Mutating a minibinder against Citrobacter Rhs

The target is the type IV secretion protein Rhs from Citrobacter, possibly a single domain of it.

Target sequence: MVGKAEYHTLHLMTIGEIAMVRPYFHDTVEYFKVWIHCDSWIPFELQSVDGMTPGNDIYILPEKYESDFSKATNINHQQLFMHEFTHVWQHQKGMNTKLRGMYSWVADYTYNIGSPFISYSMEQQAQIISDYWTISEHGYDRWLLDSFCRQKEVEYPIILRLYHETLAMFPYYEF

Starting minibinder sequence: MIQEEEITINQAQFKKLIKIFRAFHKIMGDDDDDEFEVEIFNEDGKLLYKFDHSEAGDLDEEDFDKFANVDNFRLIFRAN

Folding the sequences together gives this model.
């Protein structure tokens, strides 16, 4: 049980965690700068989201924290990690992820896939990557269950094509 | 490089957000290099309040009591 004994601890990305994200982010992230914290970023009583990522530091509440997300038995923890790691990518591209952290708890994460990636909000971008990881690694049925994509009646080949269209240039953007 | 996002929130969410801004300032301090600005509007599009990163530490909850009759706020966040 990840609980109070691990609270206020942190780790650098493990080799497994790097292997988990590298197929999506390639060489666009300085992986060795990234710390994952078992902690809240703001006072615990104010943080209603499971994760916050100010810069290169991913903060995950104890209930969802893993000492190695690549070895997590709960794939929802891996989905959270993919989501928060996308905020690291956004930060390294020059976006203000600290400001995003202030309002992320009221943001709408749902989306329709198929538009240019840069047209989505920062939270939608992170959720799109997490959902794409889900469909790529765990298949359409798991994606139907977990995804924030609103197009749940659209068949698998079409959804996959729409992701490929949206992500055609990902992760290589100039902002 | 300009990052801009807009949200609409109710009175209860607004009060919590002000607490979160104060908490962020306490954590980040005056030496943070991140530049941002927040504009707060009522439902009719009237600007109620505006502050930037340098003013975040001066947020006074009493200044927002005058907005107790506002049902929904529209906020625009900008970062450079």
């Amino acid at each position: 049980m990840v609980g109070k004994a691990e609270y206020h601890t942190l780790h650098l990305m493990t080799i497994g965690e790097i292997a988990m994200v590298r197929p999506y982010f390639h060489d666009t992230v300085e992986y060795f700068k990234v710390w994952i914290h078992c902690d809240s970023w703001i006072p615990f009583e104010l943080q209603s989201v499971d994760g916050m990522t100010p810069g290169n530091d991913i903060y995950i509440l104890p209930e969802k924290y893993e000492s190695d997300f690549s070895k997590a038995t709960n794939i929802n923890h891996q989905q959270l990690f993919m989501h928060e790691f996308t905020h690291v990518w956004q930060h390294q591209k020059g976006m203000n992820t600290k400001l995003r952290g202030m309002y992320s708890w009221v943001a709408d994460y749902t989306y329709n896939i198929g538009s240019p990636f840069i047209s989505y909000s920062m939270e939608q971008q992170a959720q799109i990557i997490s959902d794409y990881w889900t469909i790529s690694e765990h298949g359409y049925d798991r994606w139907l269950l977990d995804s924030f994509c609103r197009q749940k009646e659209v068949e698998y080949p079409i959804i996959l094509r729409l992701y490929h269209e949206t992500l055609a240039m990902f992760p290589y953007y100039e902002f | 490089m300009i990052q801009e996002e807009e949200i609409t929130i109710n009175q209860a969410q607004f009060k919590k957000l002000i607490k979160i801004f104060r908490a962020f300032h306490k954590i980040m301090g005056d030496d943070d290099d991140d530049e941002f600005e927040v504009e707060i509007f009522n439902e009719d599009g009237k600007l109620l309040y505006k502050f930037d990163h340098s003013e975040a530490g001066d947020l006074d909850e009493e200044d927002f009591d005058k907005f107790a009759n506002v049902d929904n706020f529209r906020l625009i966040f900008r970062a450079n």

Nothing here is measured: the structures are predicted, and each outcome comes from comparing computed assessments of the interface.

What happens when the starting binder takes the mutation M28Y? Predicted binding is essentially unchanged. In the binder's first helix, M28 rests against the target's K98. Tyrosine keeps that contact and also reaches the target's W41, with which it forms a hydrogen bond. The added contacts bring no clear benefit, so the starting sequence remains the working design, on which the next step builds.

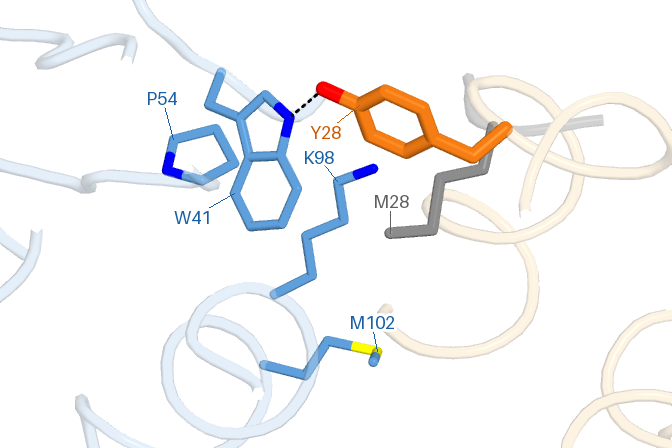
M28Y is shown near target W41, P54, K98 and M102, with the old side chain in gray, the new one in orange and the target's residues in blue. Dashes in these pictures mark polar contacts in a single prediction; the description keeps to bonds found in a majority of the models.

How does the binder respond to E35Y+R78G? It is predicted to bind about as well as before. Loop residue 35 goes from grazing the target's N96 to making a backbone hydrogen bond with it, while binder Q3 stops nestling against N96. Position 78, in the fourth strand, only brushes the target's L99 as either arginine or glycine. Neither mutation is kept.

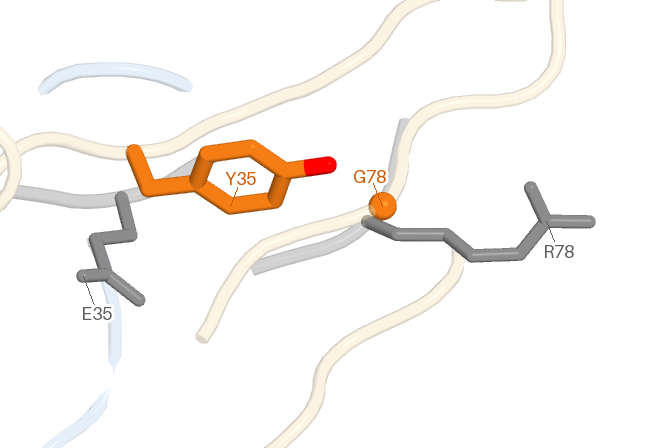
E35Y+R78G is shown with no target residue close enough to be drawn.

What does Q13W do? Predicted binding is reduced. Q13, in the first helix, lies against the target's W105 and V106. With tryptophan there, the binder cannot be placed reliably on the target, so there are no new contacts to interpret. The large ring may simply fit poorly. Q13 stays.

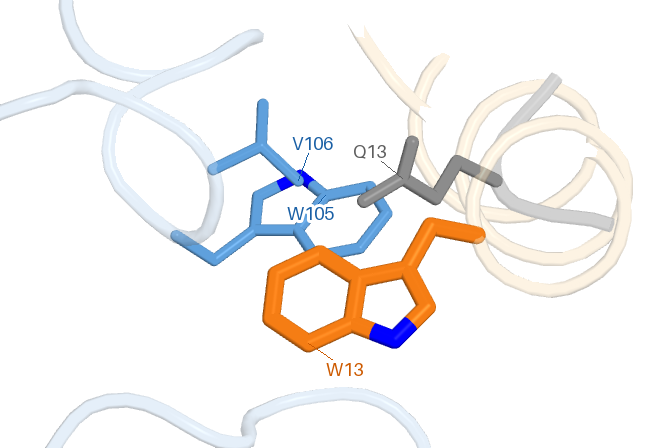
Q13W appears beside target W105 and V106.

How about L17F, further along that helix? Predicted binding stays about level. Leucine touches the target's W105, whereas phenylalanine meets its M102, which binder I20 then loses. Binder E5 and D34 pick up contacts with target S121 and N96, respectively. This looks like a trade of contacts with no net gain, and L17 is retained.

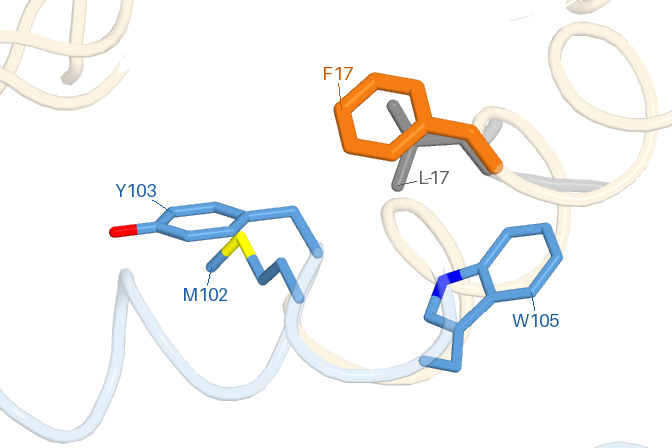
L17F is drawn with target M102, Y103 and W105.

What follows from E5D, in the first strand? The binder is predicted to bind better. Both acids lie against the target's Y103 and hydrogen-bond to it, but aspartate is one carbon shorter, which may let the binder settle differently. Binder I20 gains contact with target L46, binder F21 with target L99, and the backbone of binder E35 bonds to target N96. Meanwhile, binder Q3 lets go of target N96 and M122. E5D enters the working design.

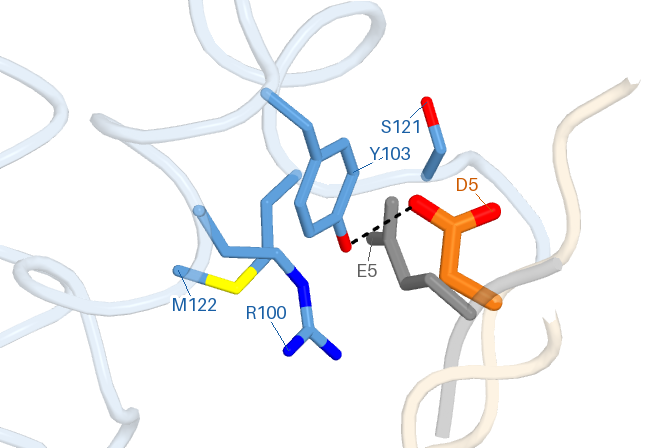
E5D is seen among target R100, Y103, S121 and M122.

What is the effect of A23Y? This variant is predicted to bind worse. The small A23, in the first helix, touches the target's P43. Tyrosine spreads across the target's I42 and L46 as well, but the backbone bond from binder E35 to target N96 disappears. Making room for the ring may shift the binder, so more local contact need not help. Alanine is kept.

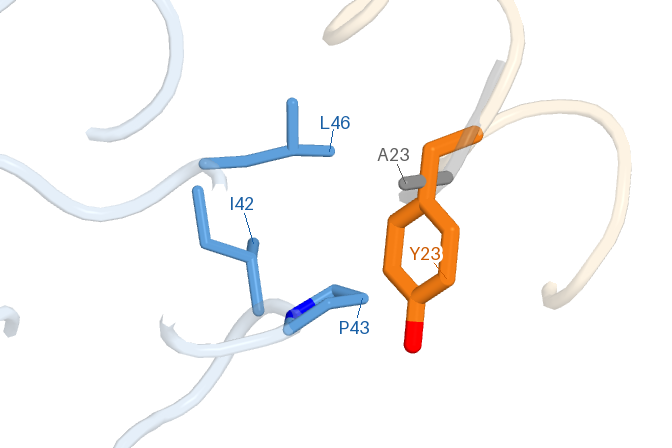
A23Y is shown with target I42, P43 and L46.

How does D5S+A23G fare? Predicted binding is reduced, and the pair is dropped. Serine preserves both the contact and the hydrogen bond with the target's Y103. Glycine loses the target's P43, and binder E35 again loses its bond to target N96. Glycine also tends to destabilize helices, but this step cannot separate that from the removal of charge at position 5.

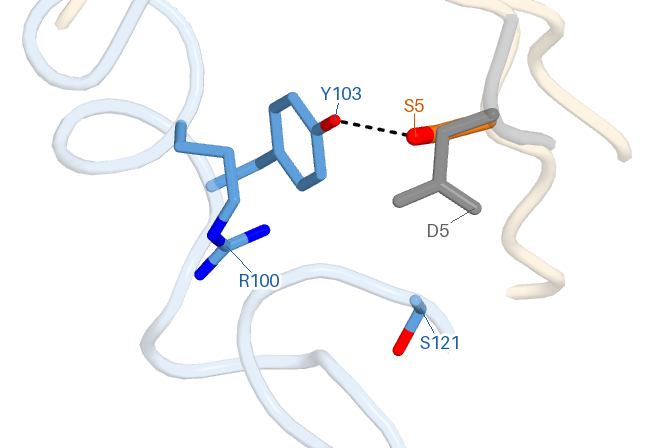
D5S appears with target R100, Y103 and S121.

What comes of I7V? Predicted binding is improved. In the first strand, isoleucine leans on the target's Y103, while valine meets its V106 instead. Valine keeps the branched, hydrophobic shape that suits a strand, and being smaller it may sit more comfortably here. The working design now carries E5D+I7V.

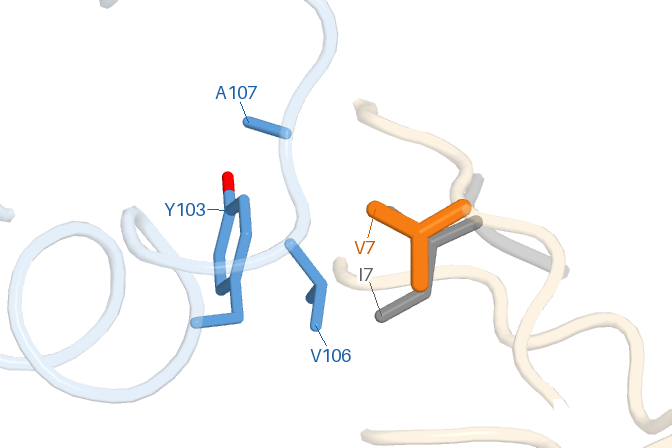
I7V is drawn near target Y103, V106 and A107.

Where does A23D+E35I lead? The pair is predicted to bind worse and is set aside. Aspartate gives up alanine's contact with the target's P43 and only skims its L46, while I35 lacks the backbone bond to target N96. Binder F24 and F36 also lose target K98 and M102, respectively. A charge beside a nonpolar patch is plausibly unwelcome, though either mutation could be responsible.

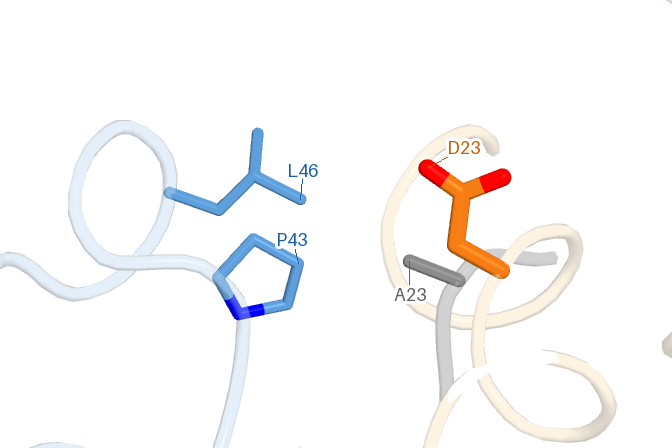
A23D is shown alongside target P43 and L46.

What happens with Q13L+F24W? Predicted binding is sharply reduced. Leucine still touches the target's W105 and V106. In the same helix, F24 contacts the target's W41, K98 and M102, but tryptophan keeps only M102. Binder A23 leaves target P43, and the salt bridge from binder D34 to target K98 breaks. The hydrogen bonding to target N96 passes from binder E35 to Q3. Tryptophan may be too bulky here, although its effect is not isolated. Both mutations are discarded.

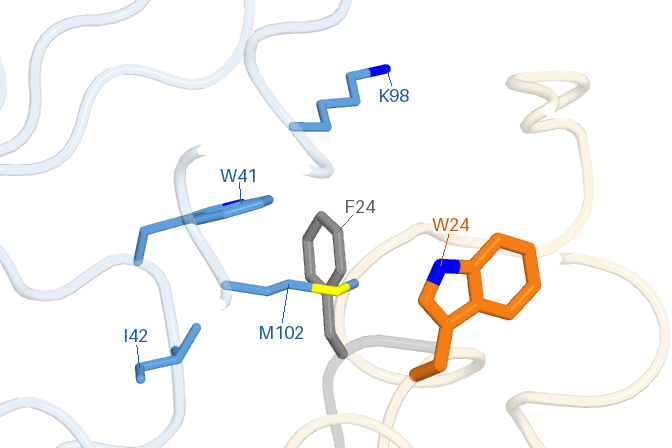
F24W is seen with target W41, I42, K98 and M102.

How does I9V compare with the working design? It is predicted to bind worse. Either side chain at this first-strand position touches the target's V106, but with valine, binder Q3 bonds to the backbone of target N96 and binder E35 loses its own bond to that residue. Isoleucine's extra reach may help position the binder, so the trimming that helps at position 7 does not transfer. I9 remains.

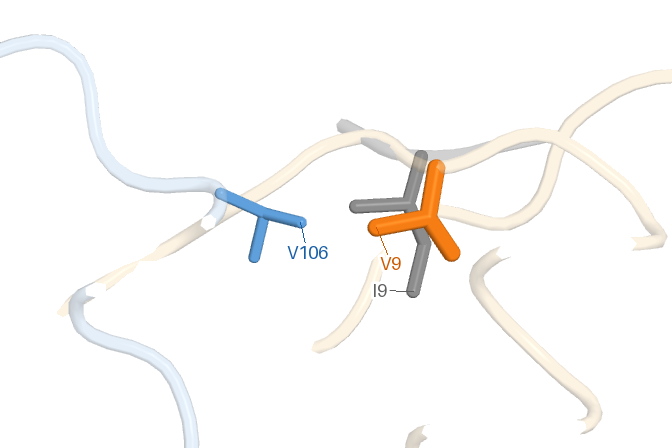
I9V appears next to target V106.

What does D5N+Q13H bring? Predicted binding falls steeply, and neither mutation is adopted. Beforehand, D5 hydrogen-bonds to the target's Y103 and Q13 lies along its W105 and V106. Afterwards, no dependable arrangement of the complex emerges, so the contacts cannot tell us whether the lost charge, the new ring or both are to blame.

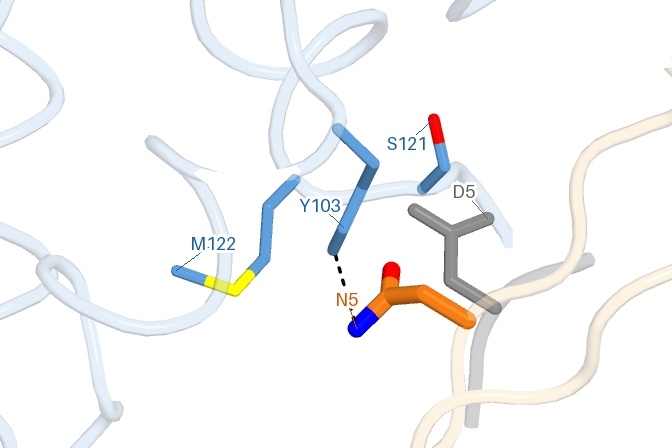
D5N is drawn with target Y103, S121 and M122.

What about Q13M+N80Q? Predicted binding is reduced. Methionine maintains the contacts with the target's W105 and V106. At the binder's C terminus, N80 makes a backbone-to-backbone hydrogen bond with the target's N96, whereas Q80 finds no lasting partner. Binder E35 also loses its bond to N96, while binder Q3 gains one. The cost cannot be divided between the mutations from this step alone, and the working design stands.

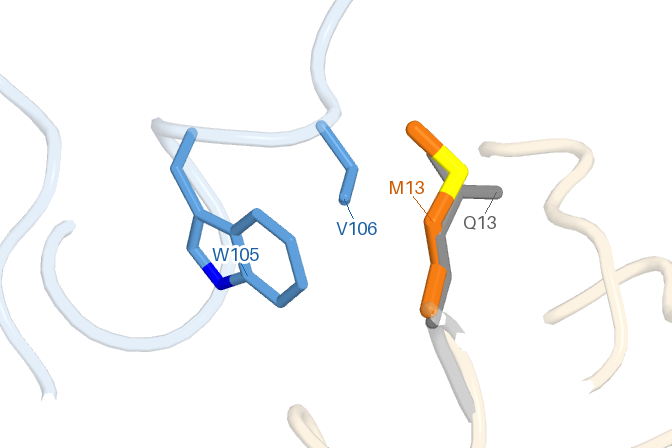
Q13M is shown near target W105 and V106.

How does F77I turn out? The binder is predicted to bind worse. From the fourth strand, both side chains reach the target's L99 and Y103, but isoleucine offers less surface than the flat aromatic ring and may fill the space less well. Binder Q3 moves against target N96 and bonds to its backbone, as binder E35 loses its bond there. F77 is retained.

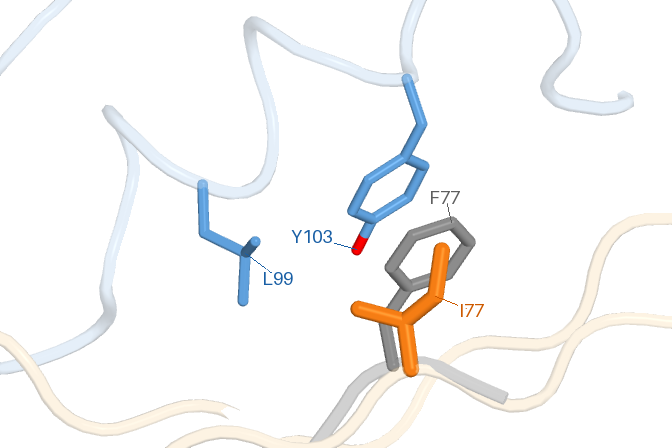
F77I is seen beside target L99 and Y103.

What does Q13M do on its own? Predicted binding is reduced here too, so a loss does not require N80Q. Methionine meets the target's W105 and V106 just as glutamine does, yet the bond from binder E35 to target N96 is gone. Glutamine's polar tip may suit this spot, but the local contacts do not explain the preference. Q13 is kept.

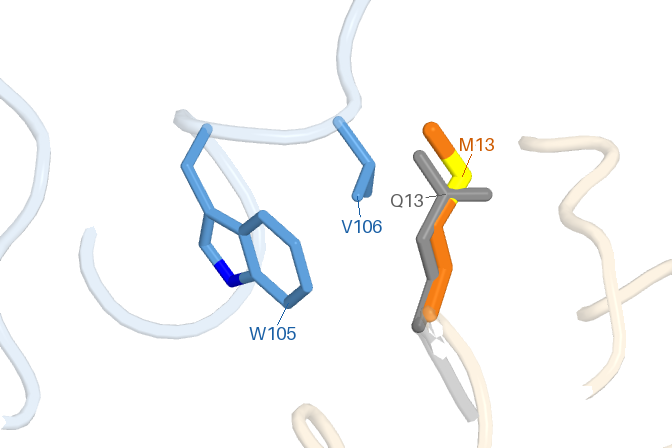
Q13M appears with target W105 and V106.

What results from F24V+D30F? The pair is predicted to bind better. Valine holds on to the target's W41, K98 and M102 despite its smaller size. In the loop after the helix, D30 has no stable partner, whereas F30 lies against the target's K98 and M102. The backbones of binder G29 and D34 gain hydrogen bonds to target K98 and N96, respectively, and D34 also settles against K98. Valine may leave room for the new ring to cover nonpolar surface, but neither mutation is tested alone. Both join the working design.

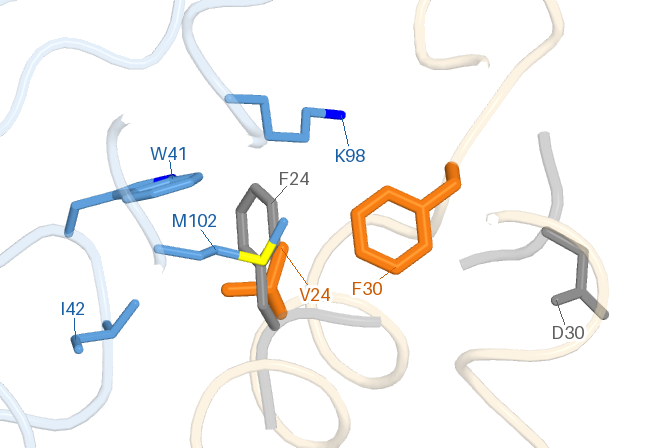
F24V+D30F is drawn among target W41, I42, K98 and M102.

How does the binder take F36N+F77W? It is predicted to bind far worse. Loop residue F36 covers the target's L99 and M102; asparagine keeps L99, loses M102 and hydrogen-bonds to target N96. W77 adds the target's R100 to its contacts with L99 and Y103. Binder F21 switches from target L99 to Y103, binder F30 and H53 reach L99, and binder D5 loses its hold on Y103 altogether. Removing one ring while enlarging another seems to disturb the hydrophobic cluster. The pair is rejected.

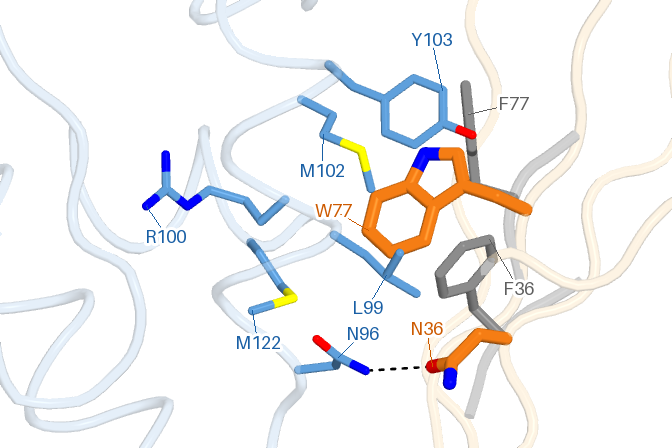
F36N+F77W is shown with target N96, L99, R100, M102, Y103 and M122.

What is the outcome of M28Y+D33E? Predicted binding is improved, and both mutations are kept. M28 by now touches the target's W41 and K98; tyrosine instead lies against its W41 and P43 and hydrogen-bonds to the W41 backbone. Binder A23 and I27 gain contact with target F44. In exchange, binder K16 leaves target L46, and binder V24 and G29 lose their links to target K98. Loop position 33 has no consistent target contact as either acid, which points to tyrosine as the likelier contributor. Yet M28Y alone makes no clear difference in the starting design, so the gain may depend on the intervening mutations or on D33E.

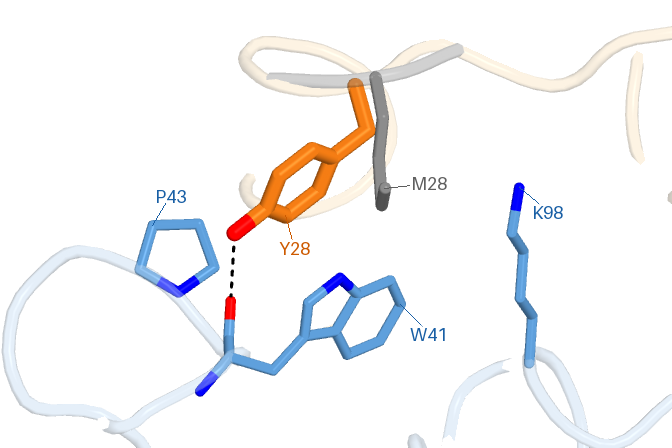
M28Y appears beside target W41, P43 and K98.

The best design overall carries E5D+I7V+F24V+M28Y+D30F+D33E. It is predicted to bind far better than the start, and its interface is modelled with confidence.

Final sequence: MIQEDEVTINQAQFKKLIKIFRAVHKIYGFDDEDEFEVEIFNEDGKLLYKFDHSEAGDLDEEDFDKFANVDNFRLIFRAN

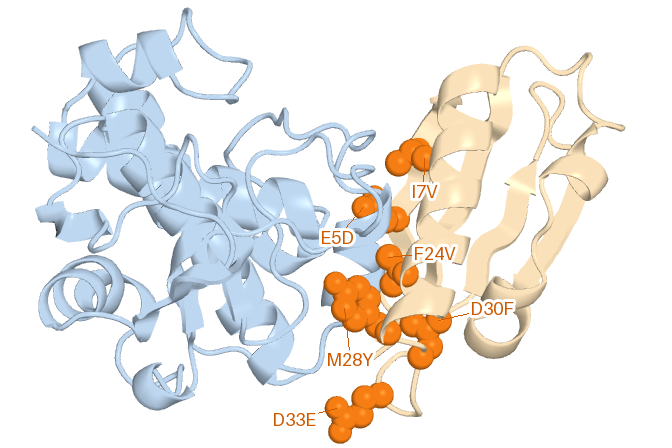
The whole final complex is shown with the target in pale blue, the binder in pale orange and the side chains that differ from the start as orange spheres.

For this target, the predictions favor a closely fitted hydrophobic face over its L99, M102, Y103, W105 and V106. The binder supplies this with V7 and I9 in the first strand, L17, I20, F21 and V24 in the first helix, and the rings of F30, F36 and F77. Size matters position by position: valine is preferred at 7, isoleucine at 9 and phenylalanine at 77, and valine at 24 does well together with phenylalanine at 30. The target's loop from W41 to F44 is met by a small A23, a hydrophobic I27 and, in the final setting, a Y28 that offers both a ring and a hydrogen bond.

Around that face, the favored binder has a short acid at position 5 bonding to target Y103, glutamine at 13 beside target W105 and V106, a salt bridge from D34 to target K98, and backbone hydrogen bonds from D34, E35 and N80 to target N96. The E35 bond vanishes in many variants predicted to bind worse, although gaining it does not guarantee improvement. The predictions argue against replacing the binder's Q13 or A23 with any of the residues tried, and against shrinking I9 or F77. On the less direct evidence of paired mutations, they also discourage tryptophan at 24 or 77, asparagine at 36 and removing the charge at 5.